Interviewer: A tyrosine on one strand of our target, a VOC domain-containing protein, meets two helices of an 81-residue minibinder.

The target: MALKWYTVVVDCRDPQAQAHWWAEALDWTVVYDTPDEAVAVPRYALEGPEHEEDPDAWMRRGQGLVFVPVPEGKEVKNRLHLDLAPHTSQDRDAEIQRLLDLGASHVDVGQTEADTFTVLADPEGNEFCVLSSRDG

The starting binder: GLRFGGSPRAQQMDLIIEAARAAQRGVPALERVLRRLQTGLREAEAYQRENPGERPEEVARMIAFSRSMIRATRAEIARQR

Folding the sequences together gives this model.
């Protein structure tokens, strides 16, 4: 059994605003909310026993996003980004519009019309992709 | 008791998740978390007094974190009552 991917830490200017934005974008919950650190997790990460003795069940518990403040702004594209994907039962265009209405923006990082993903940025300019719909 | 040998973020994350799970179980679980946080705060404050030059920024962050968690846990207990 390998190590669990436990969290992704996002350096940001405003941890509280970023945590609430991503929680609303992902339908997650903010579980820690201070100017020095904020944390969002999926609702299913909080289910199950306090101590998970089955390592396979523990490995399947959800990850989190941790937001911590840095004084500098983002100047160049990130070298890592999240991929988000709609299930085939969802309306992908409606979800992209919802994210734009929430404060995401379209960004050009070199993608073309042949690419099946849409590149967006969060309110602090962190790039992420919305992939084609899938059920696998 | 409180350990200072591990990563502060790792210790903070475990407590954050534990408190969030306790909130789903109700006030008795939150009260157990609150007692653990209060004990940890007293230990961190005692450590700081007894070792004023050792990792002062890390210890101060642990104390601030514990106070924030206590405040949030008390607020959640009040909300659920």
């Amino acid at each position: 059994m390998a190590l669990k991917w436990y969290t992704v830490v996002v350096d940001c200017r405003d941890p509280q605003a970023q945590a609430h934005w991503w929680a609303e974008a992902l339908d997650w919950t903010v579980v820690y909310d201070t100017p020095d650190e904020a944390v969002a997790v999926p609702r299913y990460a909080l289910e199950g026993p306090e101590h998970e003795e089955d390592p396979d069940a523990w490995m399947r518990r959800g990850q989190g996003l941790v937001f911590v403040p840095v004084p500098e702004g983002k100047e160049v594209k990130n070298r890592l980004h999240l991929d988000l994907a709609p299930h085939t039962s969802q309306d992908r265009d409606a979800e992209i519009q919802r994210l734009l209405d929430l404060g995401a923006s379209h960004v050009d990082v070199g993608q073309t019309e042949a690419d099946t993903f849409t590149v967006l940025a969060d309110p602090e300019g962190n790039e992420f992709c919305v992939l084609s719909s899938r059920d696998g | 008791g409180l350990r200072f040998g591990g990563s502060p973020r790792a210790q903070q994350m475990d407590l954050i998740i534990e408190a969030a799970r306790a909130a789903q179980r109700g006030v008795p679980a939150l009260e157990r978390v609150l007692r653990r946080l209060q004990t940890g705060l007293r230990e961190a404050e005692a450590y700081q007094r007894e070792n004023p030059g050792e990792r002062p920024e890390e210890v101060a962050r642990m104390i601030a974190f514990s106070r924030s968690m206590i405040r949030a846990t008390r607020a959640e207990i009040a909300r659920q009552r």

How do they fit together?

Designer: That tyrosine, target Tyr32, touches binder helices 1 and 3, and helix 1 continues past target Val31 and Leu46. All structures and outcomes here come from computation, with no affinity measured. Each step edits the parent, the best binder so far.

Interviewer: Take tyrosine in place of Gln24, which rests on target Leu46, and threonine in place of Arg25, which hydrogen-bonds to the target's Gly48 backbone. What happens to the strength of the complex?

Designer: It is predicted to weaken, so the parent stays. The variant cannot be placed reliably on the target, leaving no contacts to interpret.

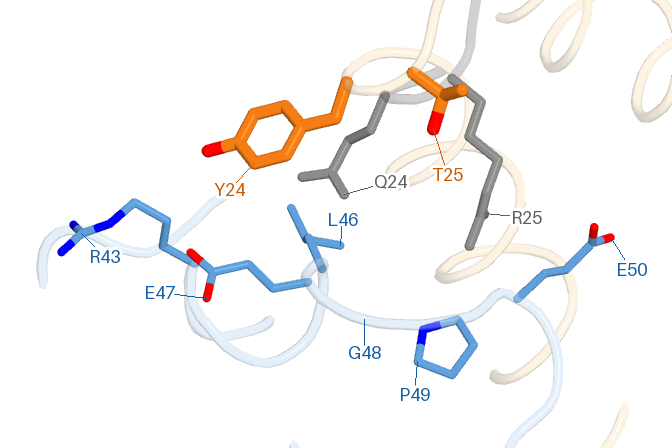
Tyrosine in place of Gln24 and threonine in place of Arg25 near target Leu46 and Gly48, with old side chains gray, new ones orange and target residues blue. Here and below, any dashes link polar atoms that lie close in one sampled model; only those that persist from model to model count as bonds in the text.

Interviewer: With tyrosine in place of Met13, which touches target Tyr6 and Val39, and arginine in place of Ala64, which lacks a steady partner, is the binder less sticky?

Designer: No, it is predicted to be far stickier and becomes the parent. Tyr13 keeps those contacts, adds target Thr7, Gly64 and Val66, and hydrogen-bonds to that glycine's backbone. Binder Arg64 forms a salt bridge with target Asp36. Fuller packing and charge pairing may both contribute.

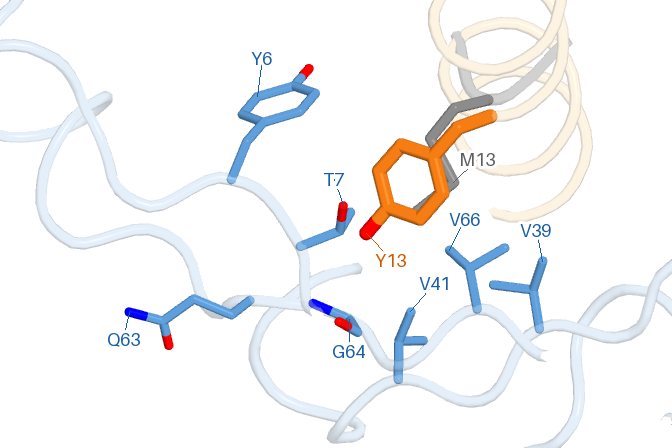
Tyrosine in place of Met13, among target Tyr6, Val39, Gly64 and Val66.

Interviewer: How is binding affected by arginine in place of Gln12, which grazes target Glu37, and histidine in place of Ser68, which meets target Tyr32?

Designer: Positively, in the prediction, and both edits carry forward. Arg12 makes a salt bridge with target Glu37, while His68 spans target Tyr32 and Thr34. Either the added charge or the broader ring could be responsible.

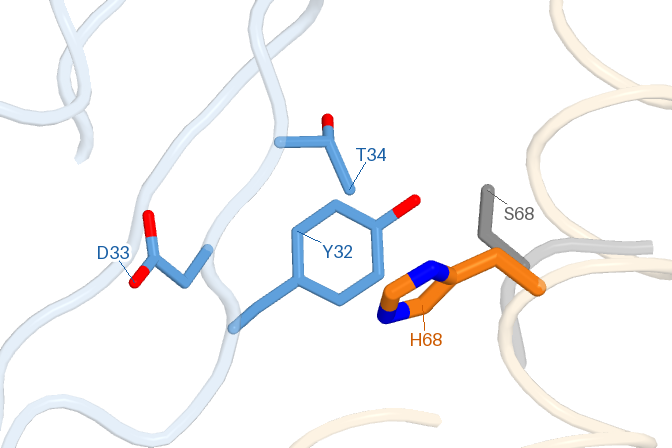
Histidine in place of Ser68, beside target Tyr32 and Thr34.

Interviewer: Binder Tyr13 nestles around target Val39 and Gly64, and binder Asp14 hydrogen-bonds to target Tyr6. With serine and glycine in their respective places, how does the binder compare with the parent?

Designer: It is predicted to bind far worse. Ser13 only brushes target Glu37 and Val66, and Gly14 scarcely reaches Tyr6. Losing the ring probably leaves a hollow, and glycine may loosen the helix.

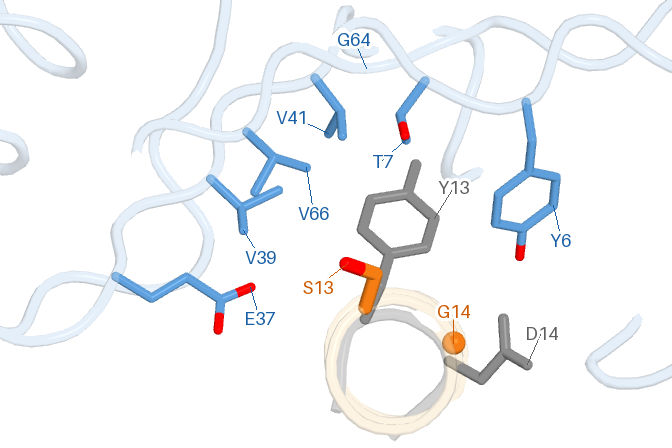
Serine in place of Tyr13 and glycine in place of Asp14, near target Tyr6 and Val66.

Interviewer: Binder Arg25 lies along target Gly48, Pro49 and Glu50. Is leucine there likely to hurt, together with isoleucine in place of Phe65, which leans on target Tyr32?

Designer: Yes, the predicted loss is large. Leu25 touches only target Glu50, without the hydrogen bond to Gly48, and Ile65 meets Tyr32 and Asp36. Leucine may suit that acidic loop poorly, and isoleucine gives up aromatic packing.

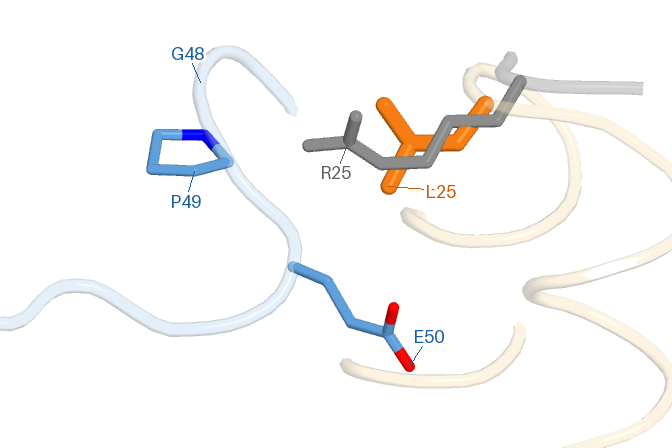
Leucine in place of Arg25, beside target Gly48, Pro49 and Glu50.

Interviewer: Consider serine in place of Ala20, which contacts target Val31 and Leu46, and tryptophan in place of Met69, which contacts target Tyr32. Is that deleterious?

Designer: Yes, strongly so, as modelled. Ser20 keeps only target Leu46, while Trp69 stays on Tyr32. A hydroxyl on a greasy patch could be costly, as could tryptophan's bulk.

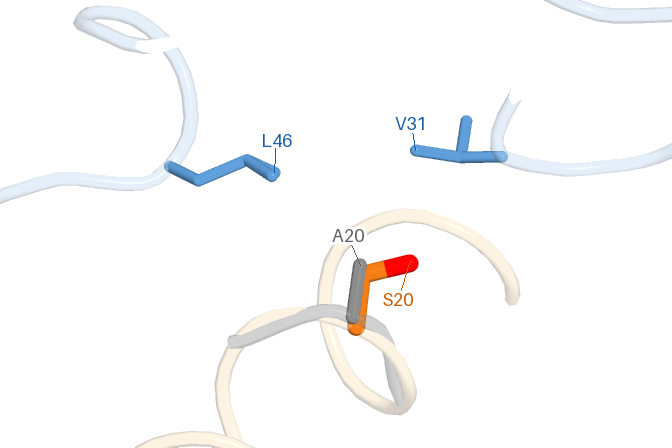
Serine in place of Ala20, near target Val31 and Leu46.

Interviewer: What do isoleucine in place of Gln24, on target Leu46, and arginine in place of Met69, on target Tyr32, do to the complex?

Designer: They are expected to weaken it. Both new residues keep the old partners, so the contacts don't explain the loss.

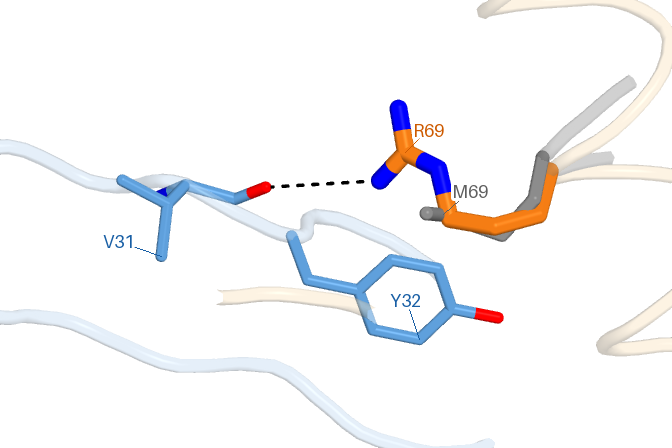
Arginine in place of Met69, near target Val31 and Tyr32.

Interviewer: Does the binder lose grip with histidine in place of Gln24, against target Leu46, and leucine in place of Arg64, paired with target Asp36?

Designer: Yes, its computed grip is weaker. His24 still meets target Leu46, but Leu64 finds no lasting partner. The missing salt bridge is a plausible cause, though the edits aren't separated.

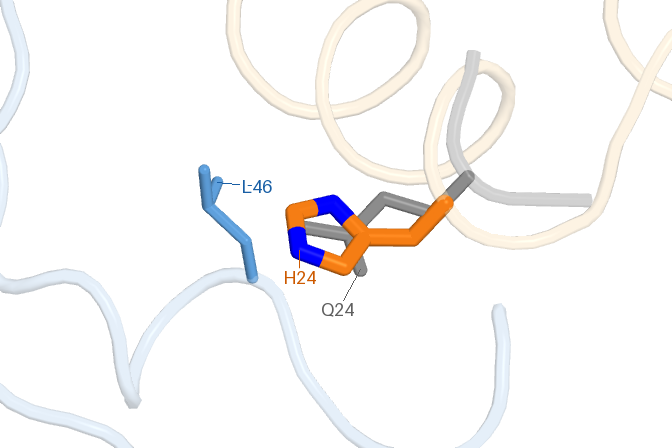
Histidine in place of Gln24, beside target Leu46.

Interviewer: Binder Ile17 also touches target Leu46. How does binding respond to alanine there, plus glutamine in place of Arg64, the partner of target Asp36?

Designer: Negatively, by prediction. Ala17 loses steady contact, and Gln64 merely skims target Asp36. Reduced hydrophobic packing and the lost charge may each matter.

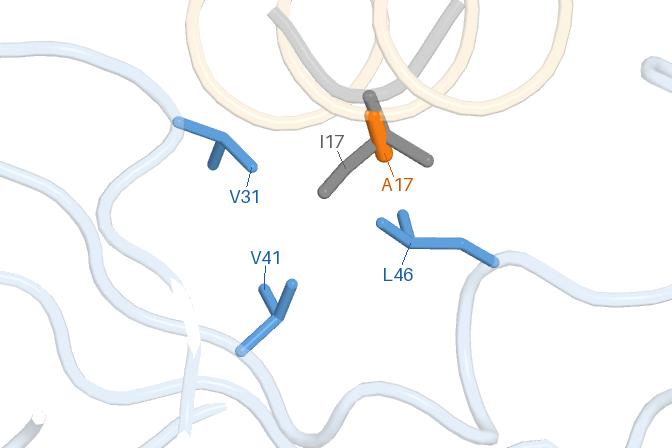
Alanine in place of Ile17, near target Val31, Val41 and Leu46.

Interviewer: Suppose we have alanine in place of Ile16, which covers target Val31 and Tyr32, and arginine in place of Gln48, on helix 2 with no regular target contact. How does that compare with the parent?

Designer: Predicted binding is comparable, and the parent stays. Ala16 retains only target Val31, and Arg48 remains unengaged. Perhaps helix 3 covers target Tyr32 well enough alone.

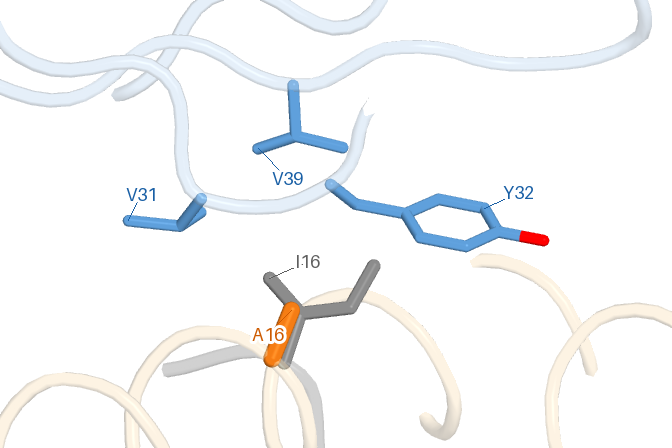
Alanine in place of Ile16, near target Val31 and Tyr32.

Interviewer: Would it hurt to have glutamate in place of Ala20, against target Val31 and Leu46, and arginine in place of Gln24, also against Leu46?

Designer: No, the modelled interaction stays about the same, and neither edit is kept. Both residues hold the same contacts, possibly through the carbon stems of their side chains. One edit could also be offsetting the other.

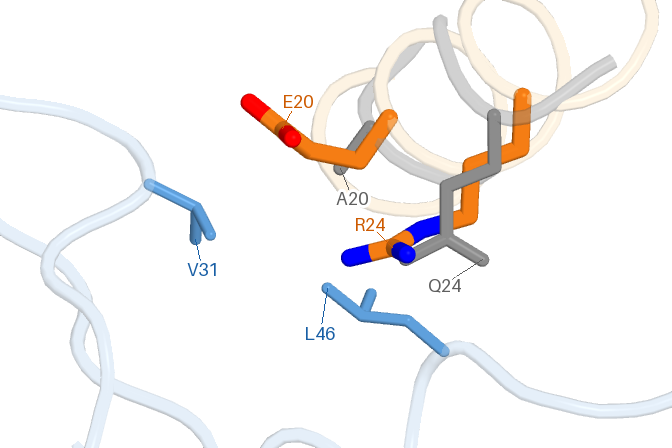
Glutamate in place of Ala20 and arginine in place of Gln24, beside target Val31 and Leu46.

Interviewer: Binder Arg12 and Arg64 pair with target Glu37 and Asp36. Are asparagine in place of Arg12 and tyrosine in place of Arg64 harmful?

Designer: Yes, predicted binding falls. Asn12 hardly reaches target Glu37, and Tyr64 settles on Thr34. Both salt bridges disappear, as does one from binder Arg61 to Glu37, suggesting that this acidic patch prefers positive partners.

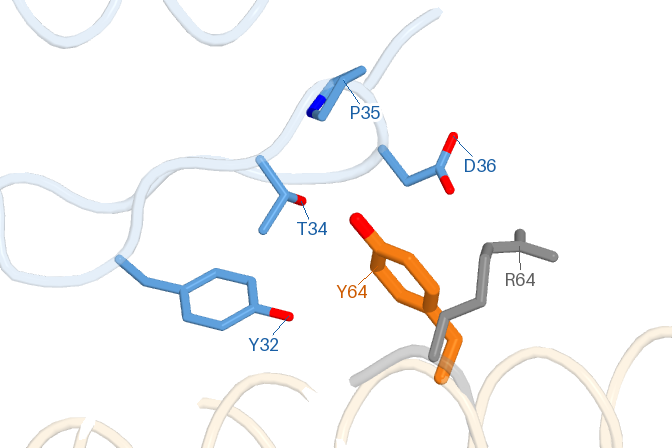
Tyrosine in place of Arg64, near target Thr34 and Asp36.

Interviewer: Take leucine in place of Pro8, which has no stable contact, phenylalanine in place of Tyr13, hydrogen-bonded to target Gly64, and leucine in place of Gln24, on target Leu46. What happens to the complex's strength?

Designer: Nothing notable is predicted, so the parent stands. Leu8 stays unengaged and Leu24 just grazes target Leu46. Phe13 loses the hydrogen bond but fills the same pocket and reaches target Val41, suggesting the ring matters more than the hydroxyl.

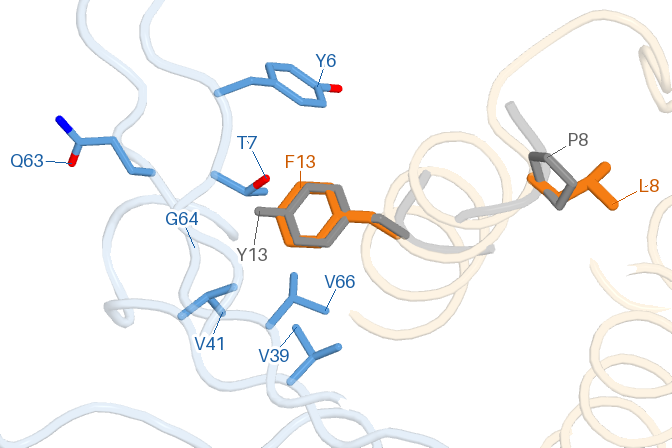
Phenylalanine in place of Tyr13 and leucine in place of Pro8, with target Tyr6, Val39 and Gly64.

Interviewer: Is the binder less sticky with lysine in place of Arg12, paired with target Glu37, and isoleucine in place of His68, on target Tyr32 and Thr34?

Designer: Yes, far less, as computed. Yet Lys12 keeps the salt bridge and Ile68 keeps both neighbours. Some contacts vanish elsewhere, including binder Arg9 against target Val66, but those at the edited positions don't explain the drop.

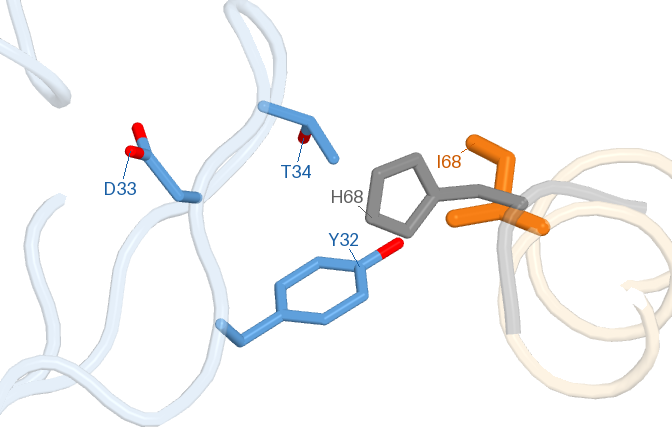
Isoleucine in place of His68, beside target Tyr32 and Thr34.

Interviewer: How is binding affected by isoleucine in place of Asp14, hydrogen-bonded to target Tyr6, and methionine in place of Ala20, on target Val31 and Leu46?

Designer: Negatively, according to the prediction. Ile14 touches target Tyr6 without the hydrogen bond, and Met20 keeps alanine's partners. The lost bond or the added bulk may be responsible.

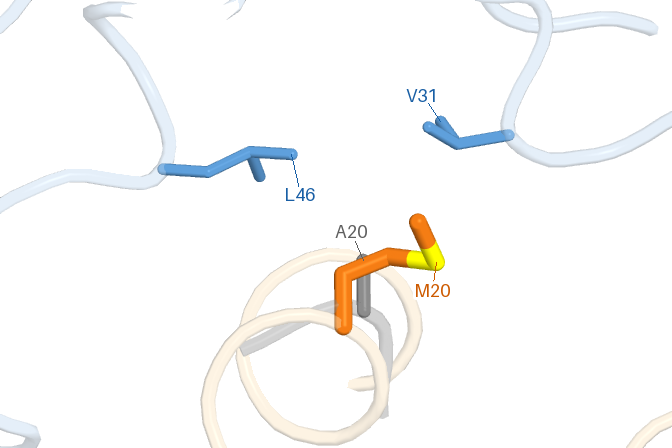
Methionine in place of Ala20, beside target Val31 and Leu46.

Interviewer: Binder Ile17 and Gln24 both touch target Leu46, while binder Pro8 has no steady partner. With leucine in place of both Pro8 and Ile17, and arginine in place of Gln24, how does the binder compare with the parent?

Designer: It is predicted to bind better, and all three edits carry forward. Leu8 remains unengaged, Leu17 shifts to target Val41, and Arg24 adds a hydrogen bond to the target's Leu46 backbone. Binder Arg25 trades its bond to target Gly48 for a salt bridge with Glu50. Helix 1 may sit more snugly, but no single edit can take the credit.

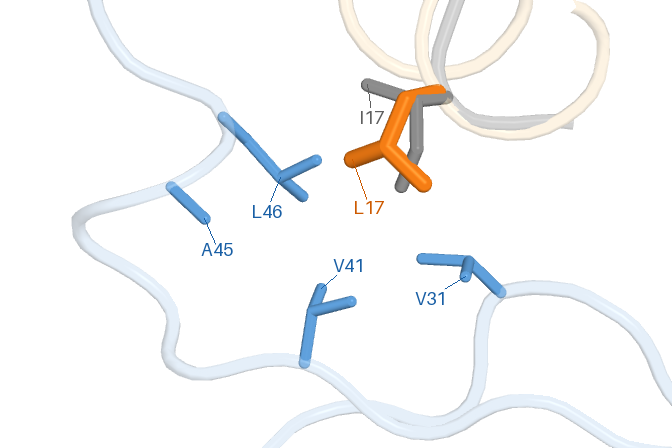
Leucine in place of Ile17, near target Val41 and Leu46.

Interviewer: Which design is best overall?

Designer: That one, predicted to bind far better than the start, with a confidently modelled interface. It carries Leu8, Arg12, Tyr13, Leu17, Arg24, Arg64 and His68.

Its sequence: GLRFGGSLRAQRYDLILEAARAARRGVPALERVLRRLQTGLREAEAYQRENPGERPEEVARMIRFSRHMIRATRAEIARQR

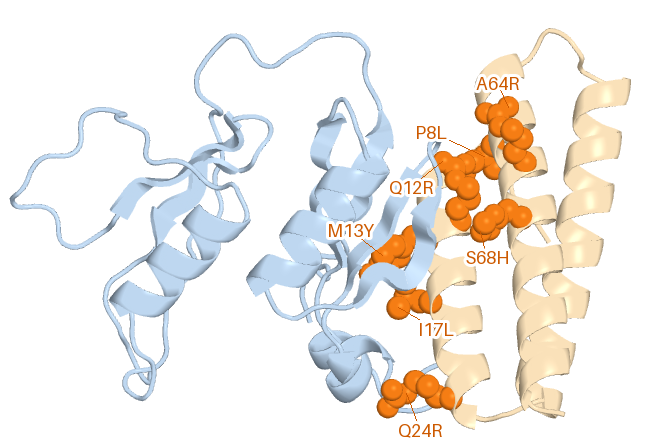
The whole final complex, with the target pale blue, the binder pale orange and side chains that differ from the start as orange spheres.

Interviewer: What does this target want from a binder?

Designer: The predictions favor an aromatic ring at binder position 13, among target Tyr6, Val39 and Val66, and arginines at 12 and 64 facing target Glu37 and Asp36. They favor leucine at 17 against target Val41, arginines at 24 and 25 along the target's Leu46 to Glu50 stretch, and binder Phe65, His68 and Met69 around target Tyr32. Binder Asp14 and Ala20 look worth keeping, while position 16 seems tolerant.

Because the edits come in groups, each preference is an inference. Still, the predictions argue against tiny side chains at 13 or 17, uncharged residues at 25 or 64, and replacing the rings at 65 or 68 with isoleucine.